# Mutating a minibinder against a winged helix protein

The target is a winged helix DNA-binding domain-containing protein from Actinomycetes.

Target sequence: MTAPRFDELIHAPTRLSLVSLLAASDWADFRYLREQLAMSDSALSKQLSTLEQAGYVEVRKSFVGKRPRTSVRLGRAGRHAFDGHVAALQEIVARAGGSLRS

Starting binder: MLKEFIAEFIKEIQEKLKRIIEEIFEKGLGPKEIFRLFFKSFRENSKEAKELAKKYKKEGHEEVEETLKILLSAYWIQLYLEVQKEVKKREKSQ

Backbone model:
Amino acid sequence: MTAPRFDELIHAPTRLSLVSLLAASDWADFRYLREQLAMSDSALSKQLSTLEQAGYVEVRKSFVGKRPRTSVRLGRAGRHAFDGHVAALQEIVARAGGSLRS
Amino acid sequence: MLKEFIAEFIKEIQEKLKRIIEEIFEKGLGPKEIFRLFFKSFRENSKEAKELAKKYKKEGHEEVEETLKILLSAYWIQLYLEVQKEVKKREKSQ
């Protein structure tokens, strides 16, 4: 089966927004993501945990000096899932436009 | 007619997206504001689509709600990605 792949996990408005932001970045700081999405720390952590459990994101802890820093990026599976989801949306729109004549 | 309804919905999506683009350029919005504007609009229109679909759900056309949600996602995310790519290009050129 080689169709573009609609992804129910990514389709949710908040997760689609988060994944879209990550897809435009390499590594993104947790603080940056929180500010862009206007989310609380706990809400963003939950969304990232969901994506991490699905294997879609990588989370790295590092230090700038002595201060901890959390960074996030799409992993390989997450990038493929996002691209497939966008492709599925594009194909559906193209088909809908082409078959609206009655 | 369902096909005519879907066509009008697509037309309204395109009009709303055109207004978002006009606001972005008129106000000179940056990447953070552009993201928030698209995300807020996407959420609001998703709620409206669900309400519009209720009529068809009662008439046995349960597929209409999913169809509208998919169309919204496709148009919003594609345009959002294109706009952000363009804005990032301009920031690097400065």

All structures and mutation effects here are computed predictions, not measurements.

## 1. p.Ile77Thr

The p.Ile77Thr variant is predicted to associate with the target less readily than the starting sequence, which remains the parent. On binder helix 3, Ile77 rests against target Leu16, whereas Thr77 meets target Leu89. A smaller, polar side chain probably suits these leucines poorly.

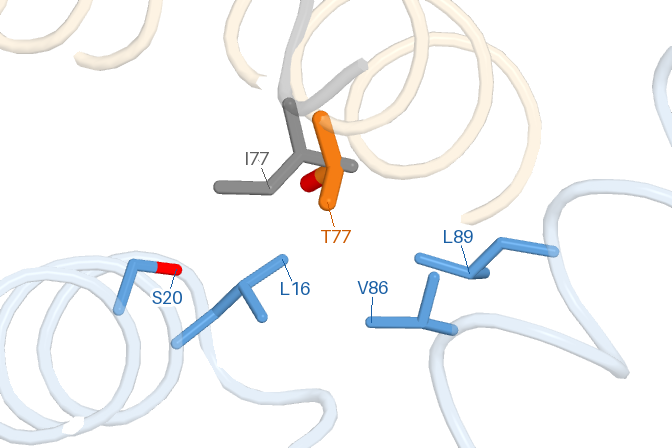
Binder p.Ile77Thr, old side chain gray and new orange, with target Leu16, Ser20, Val86 and Leu89 in blue. Each close-up shows one of several predicted models, with close polar atoms joined by dashes; the description keeps to bonds found in a majority of the models.

## 2. p.Gln78Leu

p.Gln78Leu on the binder: predicted binding is up on the parent sequence. Gln78, on helix 3, only grazes target Gln90, while Leu78 sits against target Leu89, Gln90 and Val93. Replacing an amide with hydrocarbon plausibly covers this largely nonpolar patch better. The mutation is kept.

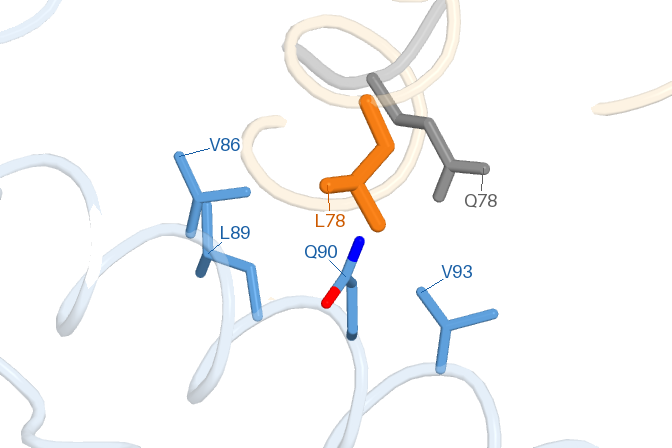
Binder p.Gln78Leu with target Val86, Leu89, Gln90 and Val93.

## 3. p.Lys18Glu/p.Lys32Arg/p.Leu79Tyr

With p.Lys18Glu/p.Lys32Arg/p.Leu79Tyr installed, the design is expected to be a better binder, and becomes the parent sequence. On helix 2, Arg32 retains lysine's contacts with target Tyr32 and Gln36 and adds a backbone hydrogen bond with the latter. On helix 3, the larger Tyr79 reaches target Leu100, where leucine had no stable partner. Binder position 18, on helix 1, stays off the interface. Either new contact may help, but neither is tested alone.

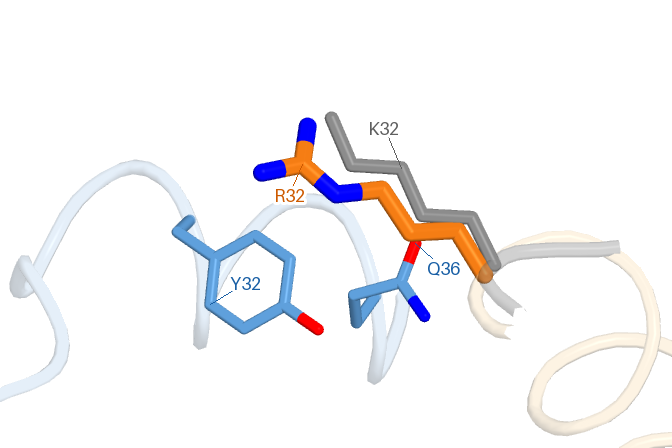
Binder p.Lys32Arg with target Tyr32 and Gln36.

## 4. p.Phe39Ala/p.Arg43Lys/p.Lys69Glu

Modelled binding, given p.Phe39Ala/p.Arg43Lys/p.Lys69Glu, rises, and all three mutations carry forward. On helix 2, Ala39 gives up phenylalanine's contacts with target Ser17 and Leu37, and Lys43 loses arginine's faint touch on that leucine. On helix 3, Glu69 settles against target Pro13, where lysine only skimmed target His11 and Pro13. Binder Phe42 gains target Leu16, although binder Glu66 nears the like-charged target Glu8. Removing bulk may let the helices seat better, but the individual effects cannot be separated.

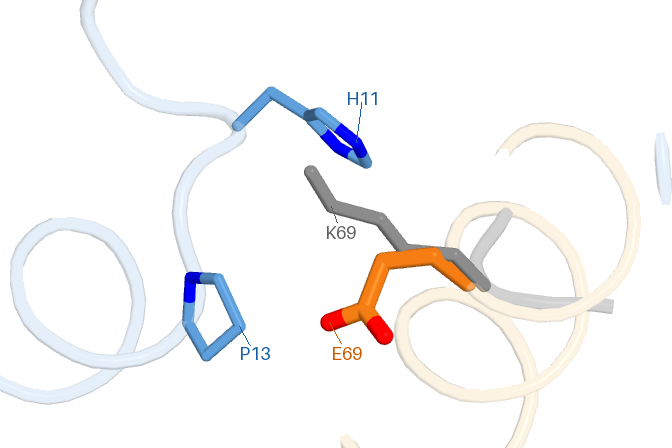
Binder p.Lys69Glu with target His11 and Pro13.

## 5. p.Ser73Lys

The p.Ser73Lys variant is predicted to associate far less readily than the parent sequence and is dropped. Ser73, on helix 3, lightly touches target His11, Leu16 and Leu89. With lysine, the binder cannot be placed reliably, suggesting too little room for a long, charged side chain.

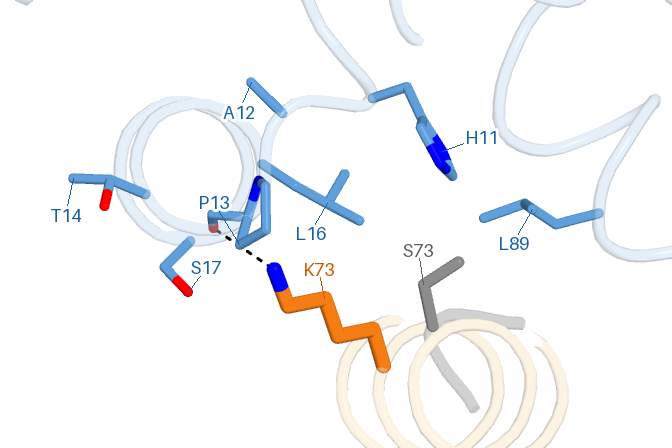
Binder p.Ser73Lys with target residues including His11, Pro13, Leu16 and Leu89.

## 6. p.Thr67Leu/p.Ser73Lys/p.Ala74Tyr

p.Thr67Leu/p.Ser73Lys/p.Ala74Tyr on binder helix 3: computed binding is sharply down, so the parent sequence stands. Leu67 reaches target Ala96, unlike threonine. Lys73 presses on target His11 and Leu16, hydrogen bonding to the histidine's backbone. Tyr74 extends alanine's contact with target Leu89 to Gln90 and Val93.

However, the binder shifts. Its Leu71 and Gln84 gain target Val93 and Ala24, respectively, while its Arg36 loses target Gln36, hydrogen bond included, and its Phe42 loses target Pro13. The bulkier residues appear to make contacts at the expense of overall fit.

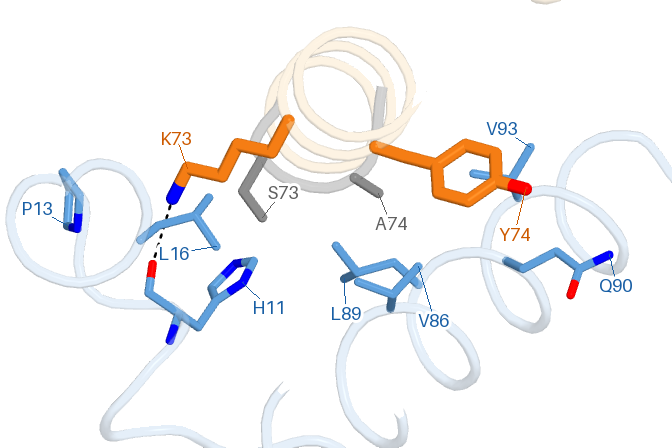
Binder p.Ser73Lys/p.Ala74Tyr with target residues including His11, Leu16, Leu89 and Val93.

## 7. p.Ala74Tyr

With p.Ala74Tyr alone, the design is expected to be a far poorer binder and is not kept. Binder Ala74 lies against target Leu89, while the tyrosine variant yields no trustworthy complex. The ring probably overfills a space suited to a methyl group.

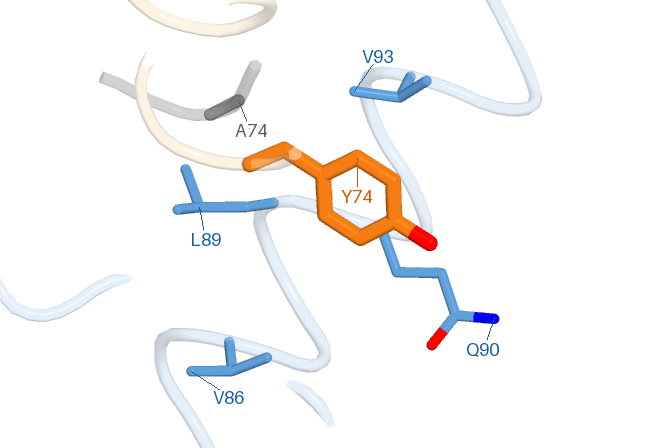
Binder p.Ala74Tyr with target Val86, Leu89, Gln90 and Val93.

## 8. p.Glu15Asp/p.Ser73Lys/p.Glu82Ala

Predicted binding, given p.Glu15Asp/p.Ser73Lys/p.Glu82Ala, drops steeply, leaving the parent sequence unchanged. The variant's placement is uncertain. Neither binder Glu15 (helix 1) nor Glu82 (helix 3) has a lasting target contact in the parent, so Lys73, already damaging alone, is the likeliest cause.

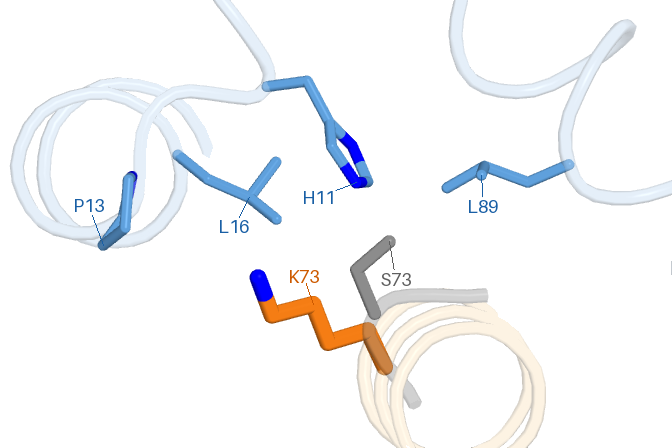
Binder p.Ser73Lys with target His11, Pro13, Leu16 and Leu89.

## 9. p.Arg36Lys/p.Asn45Gln/p.Ala74Tyr

The p.Arg36Lys/p.Asn45Gln/p.Ala74Tyr variant is modelled as associating much less readily than the parent sequence and is discarded. On helix 2, Lys36 merely brushes target Gln36, losing arginine's hydrogen bond, and position 45 remains unengaged. Tyr74 again meets target Leu89, Gln90 and Val93 as the binder moves. Contacts form with target Ser20, Ala24 and Leu100, but binder Phe35 loses target Ser17, and binder Phe42 loses target Pro13 and Leu16. The tyrosine could account for the decline by itself.

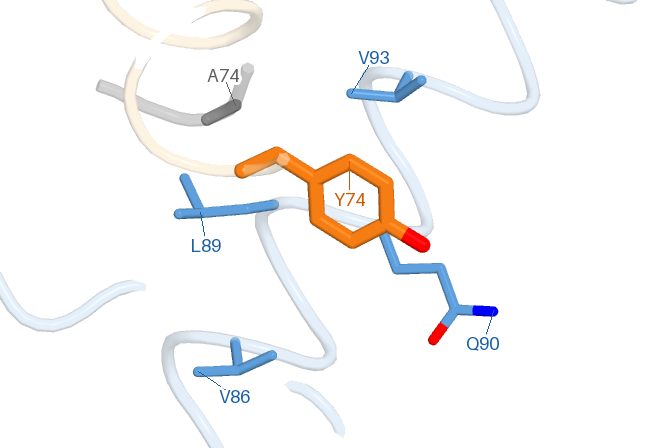
Binder p.Ala74Tyr beside target Val86, Leu89, Gln90 and Val93.

## 10. p.Arg32Lys/p.Ala39Leu/p.Ala74Tyr

p.Arg32Lys/p.Ala39Leu/p.Ala74Tyr on the binder: predicted binding is far below that of the parent sequence, which stays. Lys32 contacts target Tyr32 and Gln36 without the backbone hydrogen bond. Leu39, unlike alanine, grazes target Ser17, Gln36 and Leu37. Tyr74 makes its step 9 contacts, and the displaced binder suffers the same losses at Phe35 and Phe42. This recurrence suggests that bulk at position 74 levers helix 2 out of place.

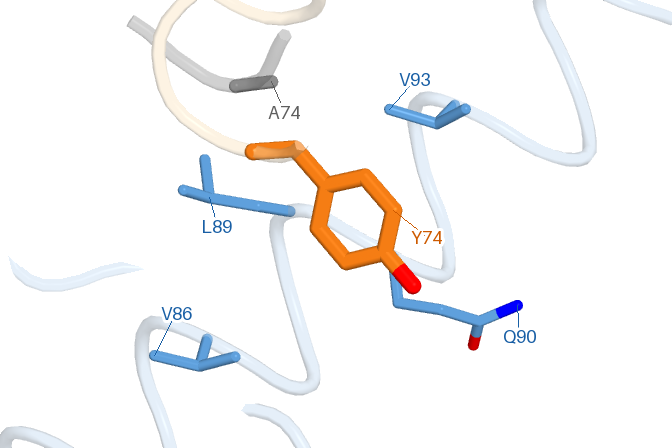
Binder p.Ala74Tyr near target Val86, Leu89, Gln90 and Val93.

## 11. p.Ile77Val

With p.Ile77Val installed, the design is expected to bind much more weakly and is set aside. Binder Val77 keeps target Leu16 and adds target Leu89, so the contacts do not explain the loss. Together with step 1, this suggests that isoleucine's extra reach matters, beyond simply being nonpolar.

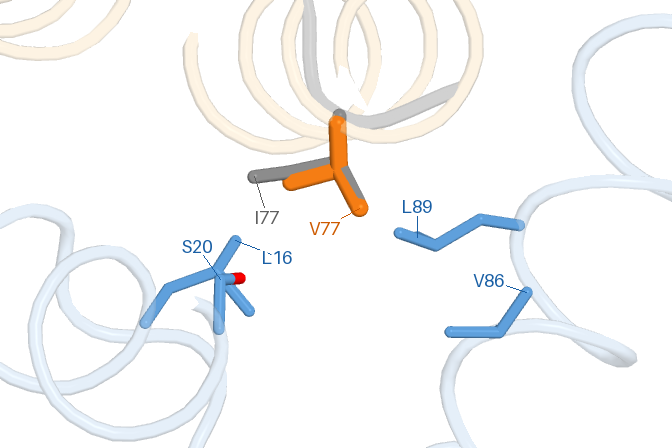
Binder p.Ile77Val with target Leu16, Ser20, Val86 and Leu89.

## 12. p.Glu69Phe/p.Ala74Trp/p.Tyr80Glu

Computed binding, given p.Glu69Phe/p.Ala74Trp/p.Tyr80Glu, falls heavily, and the parent sequence is retained. In the parent, these helix 3 positions touch target Pro13, Leu89 and, faintly, Ser20, respectively. The variant has no dependable binding geometry. Tryptophan may crowd position 74 as tyrosine seems to, though the other mutations could contribute.

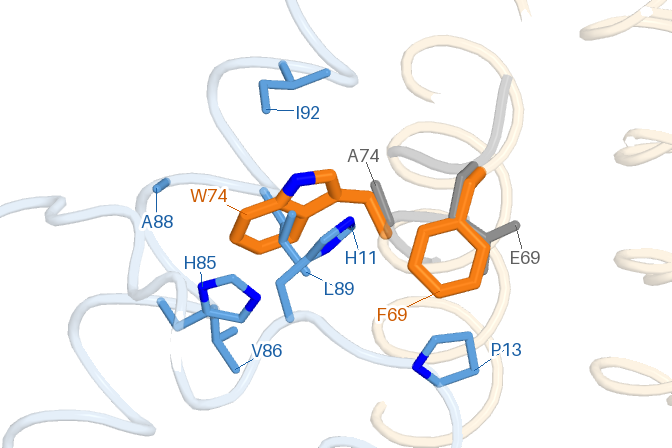
Binder p.Glu69Phe/p.Ala74Trp overlaid on the parent's pose, with target residues including His11, Pro13, Leu89 and Ile92.

## 13. p.Arg36Gln/p.Ile70Phe/p.Leu71Pro

The p.Arg36Gln/p.Ile70Phe/p.Leu71Pro variant is predicted to associate far less readily and is dropped. No reliable complex emerges. In the parent, Arg36 hydrogen bonds to target Gln36, Ile70 nestles among target Phe6, His11 and Ile92, and Leu71 skims target Ile92 and Ala96. Proline may distort helix 3, phenylalanine may be too large, or the hydrogen bond may be lost.

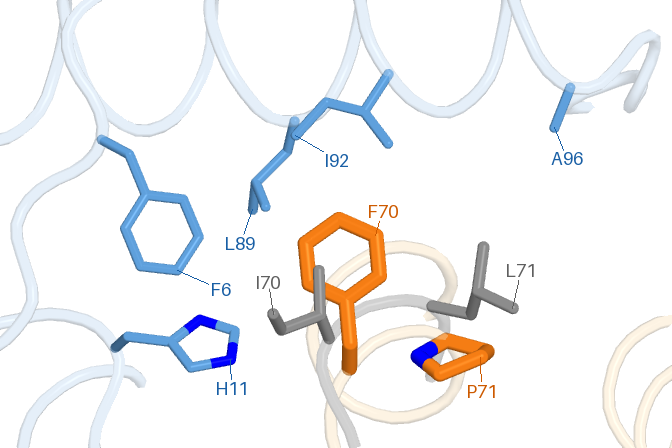
Binder p.Ile70Phe/p.Leu71Pro with target Phe6, His11, Leu89, Ile92 and Ala96.

## 14. p.Phe35Tyr/p.Arg36Val/p.Ala39Gly

p.Phe35Tyr/p.Arg36Val/p.Ala39Gly on binder helix 2: modelled binding is greatly reduced, so the parent sequence stands. Tyr35 keeps target Ser17 and Leu37 but loses Leu21 and Gln36. Val36 no longer engages target Gln36, and Gly39, contactless like alanine, may loosen the helix. Binder Arg32 and Phe42 lose target Tyr32 and Leu16, respectively. These losses apparently outweigh binder Ile77 gaining target Leu89 and binder Glu66 leaving target Glu8.

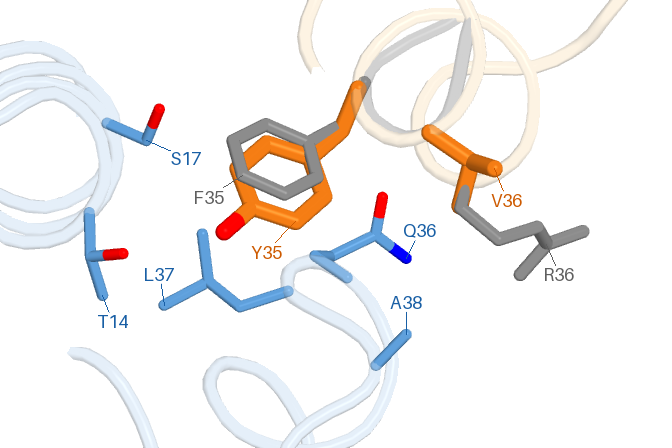
Binder p.Phe35Tyr/p.Arg36Val, the parent overlaid on the new pose, with target residues including Ser17, Gln36 and Leu37.

## 15. p.Trp76Phe

With p.Trp76Phe installed, the design is expected to be a roughly equivalent binder, and the parent sequence is kept. Neither ring on helix 3 holds a target contact, which likely explains the tolerance.

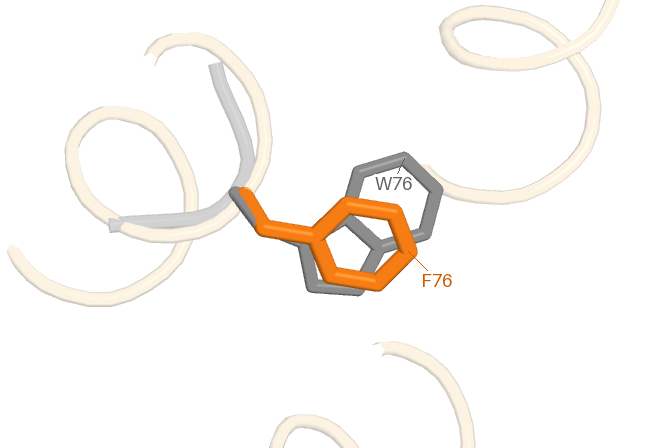
Binder p.Trp76Phe, with no target residue near enough to draw.

## 16. p.Ile24Val

Predicted binding, given p.Ile24Val, stays about level, and the mutation is not adopted. Both residues lie off the interface on helix 1, presumably why the substitution that is costly at position 77 matters little here.

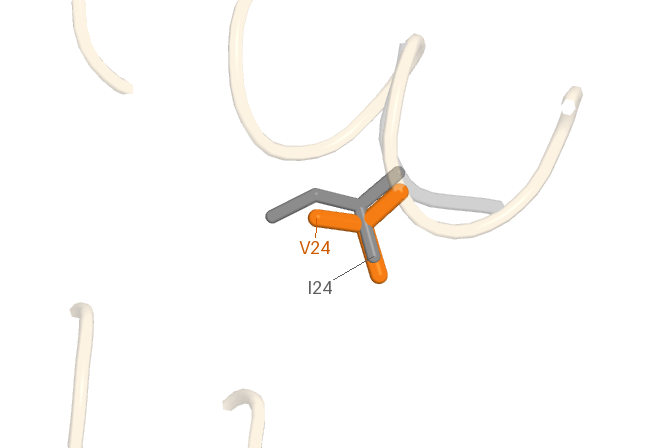
Binder p.Ile24Val, with no target residue within drawing range.

## What the predictions favor

The best design comes from step 4 and is predicted to bind far better than the start, with a confidently modelled interface. It carries p.Lys18Glu/p.Lys32Arg/p.Phe39Ala/p.Arg43Lys/p.Lys69Glu/p.Gln78Leu/p.Leu79Tyr.

Final binder: MLKEFIAEFIKEIQEKLERIIEEIFEKGLGPREIFRLFAKSFKENSKEAKELAKKYKKEGHEEVEETLEILLSAYWILYYLEVQKEVKKREKSQ

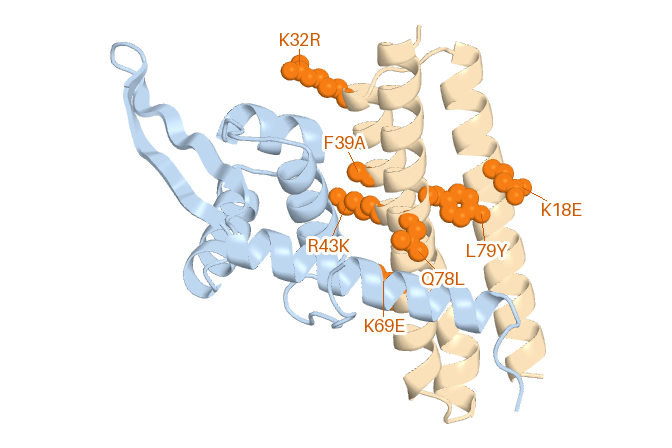
The final complex, target pale blue and binder pale orange, with side chains that differ from the start as orange spheres.

The predictions favor a largely nonpolar face on binder helix 3: Ile70 against target Phe6, His11 and Ile92, Ile77 against target Leu16, Tyr75 and Leu78 against target Val93, and Leu81 against target Val86. Leu78 is the only gain isolated by a single mutation. Within this face, Ser73 and Ala74 appear to need to stay small.

On binder helix 2, the models favor aromatic Phe35 against target Leu21 and Leu37, Phe42 against target Pro13 and Leu16, and arginines 32 and 36 hydrogen bonding with target Gln36. These preferences, like those for binder Ala39 and Glu69, rest on contacts or combined mutations.

The predictions argue against lysine at binder position 73, large rings at 74 and shorter side chains at 77. Extra contacts appear to be a poor trade when they displace the rest of the interface.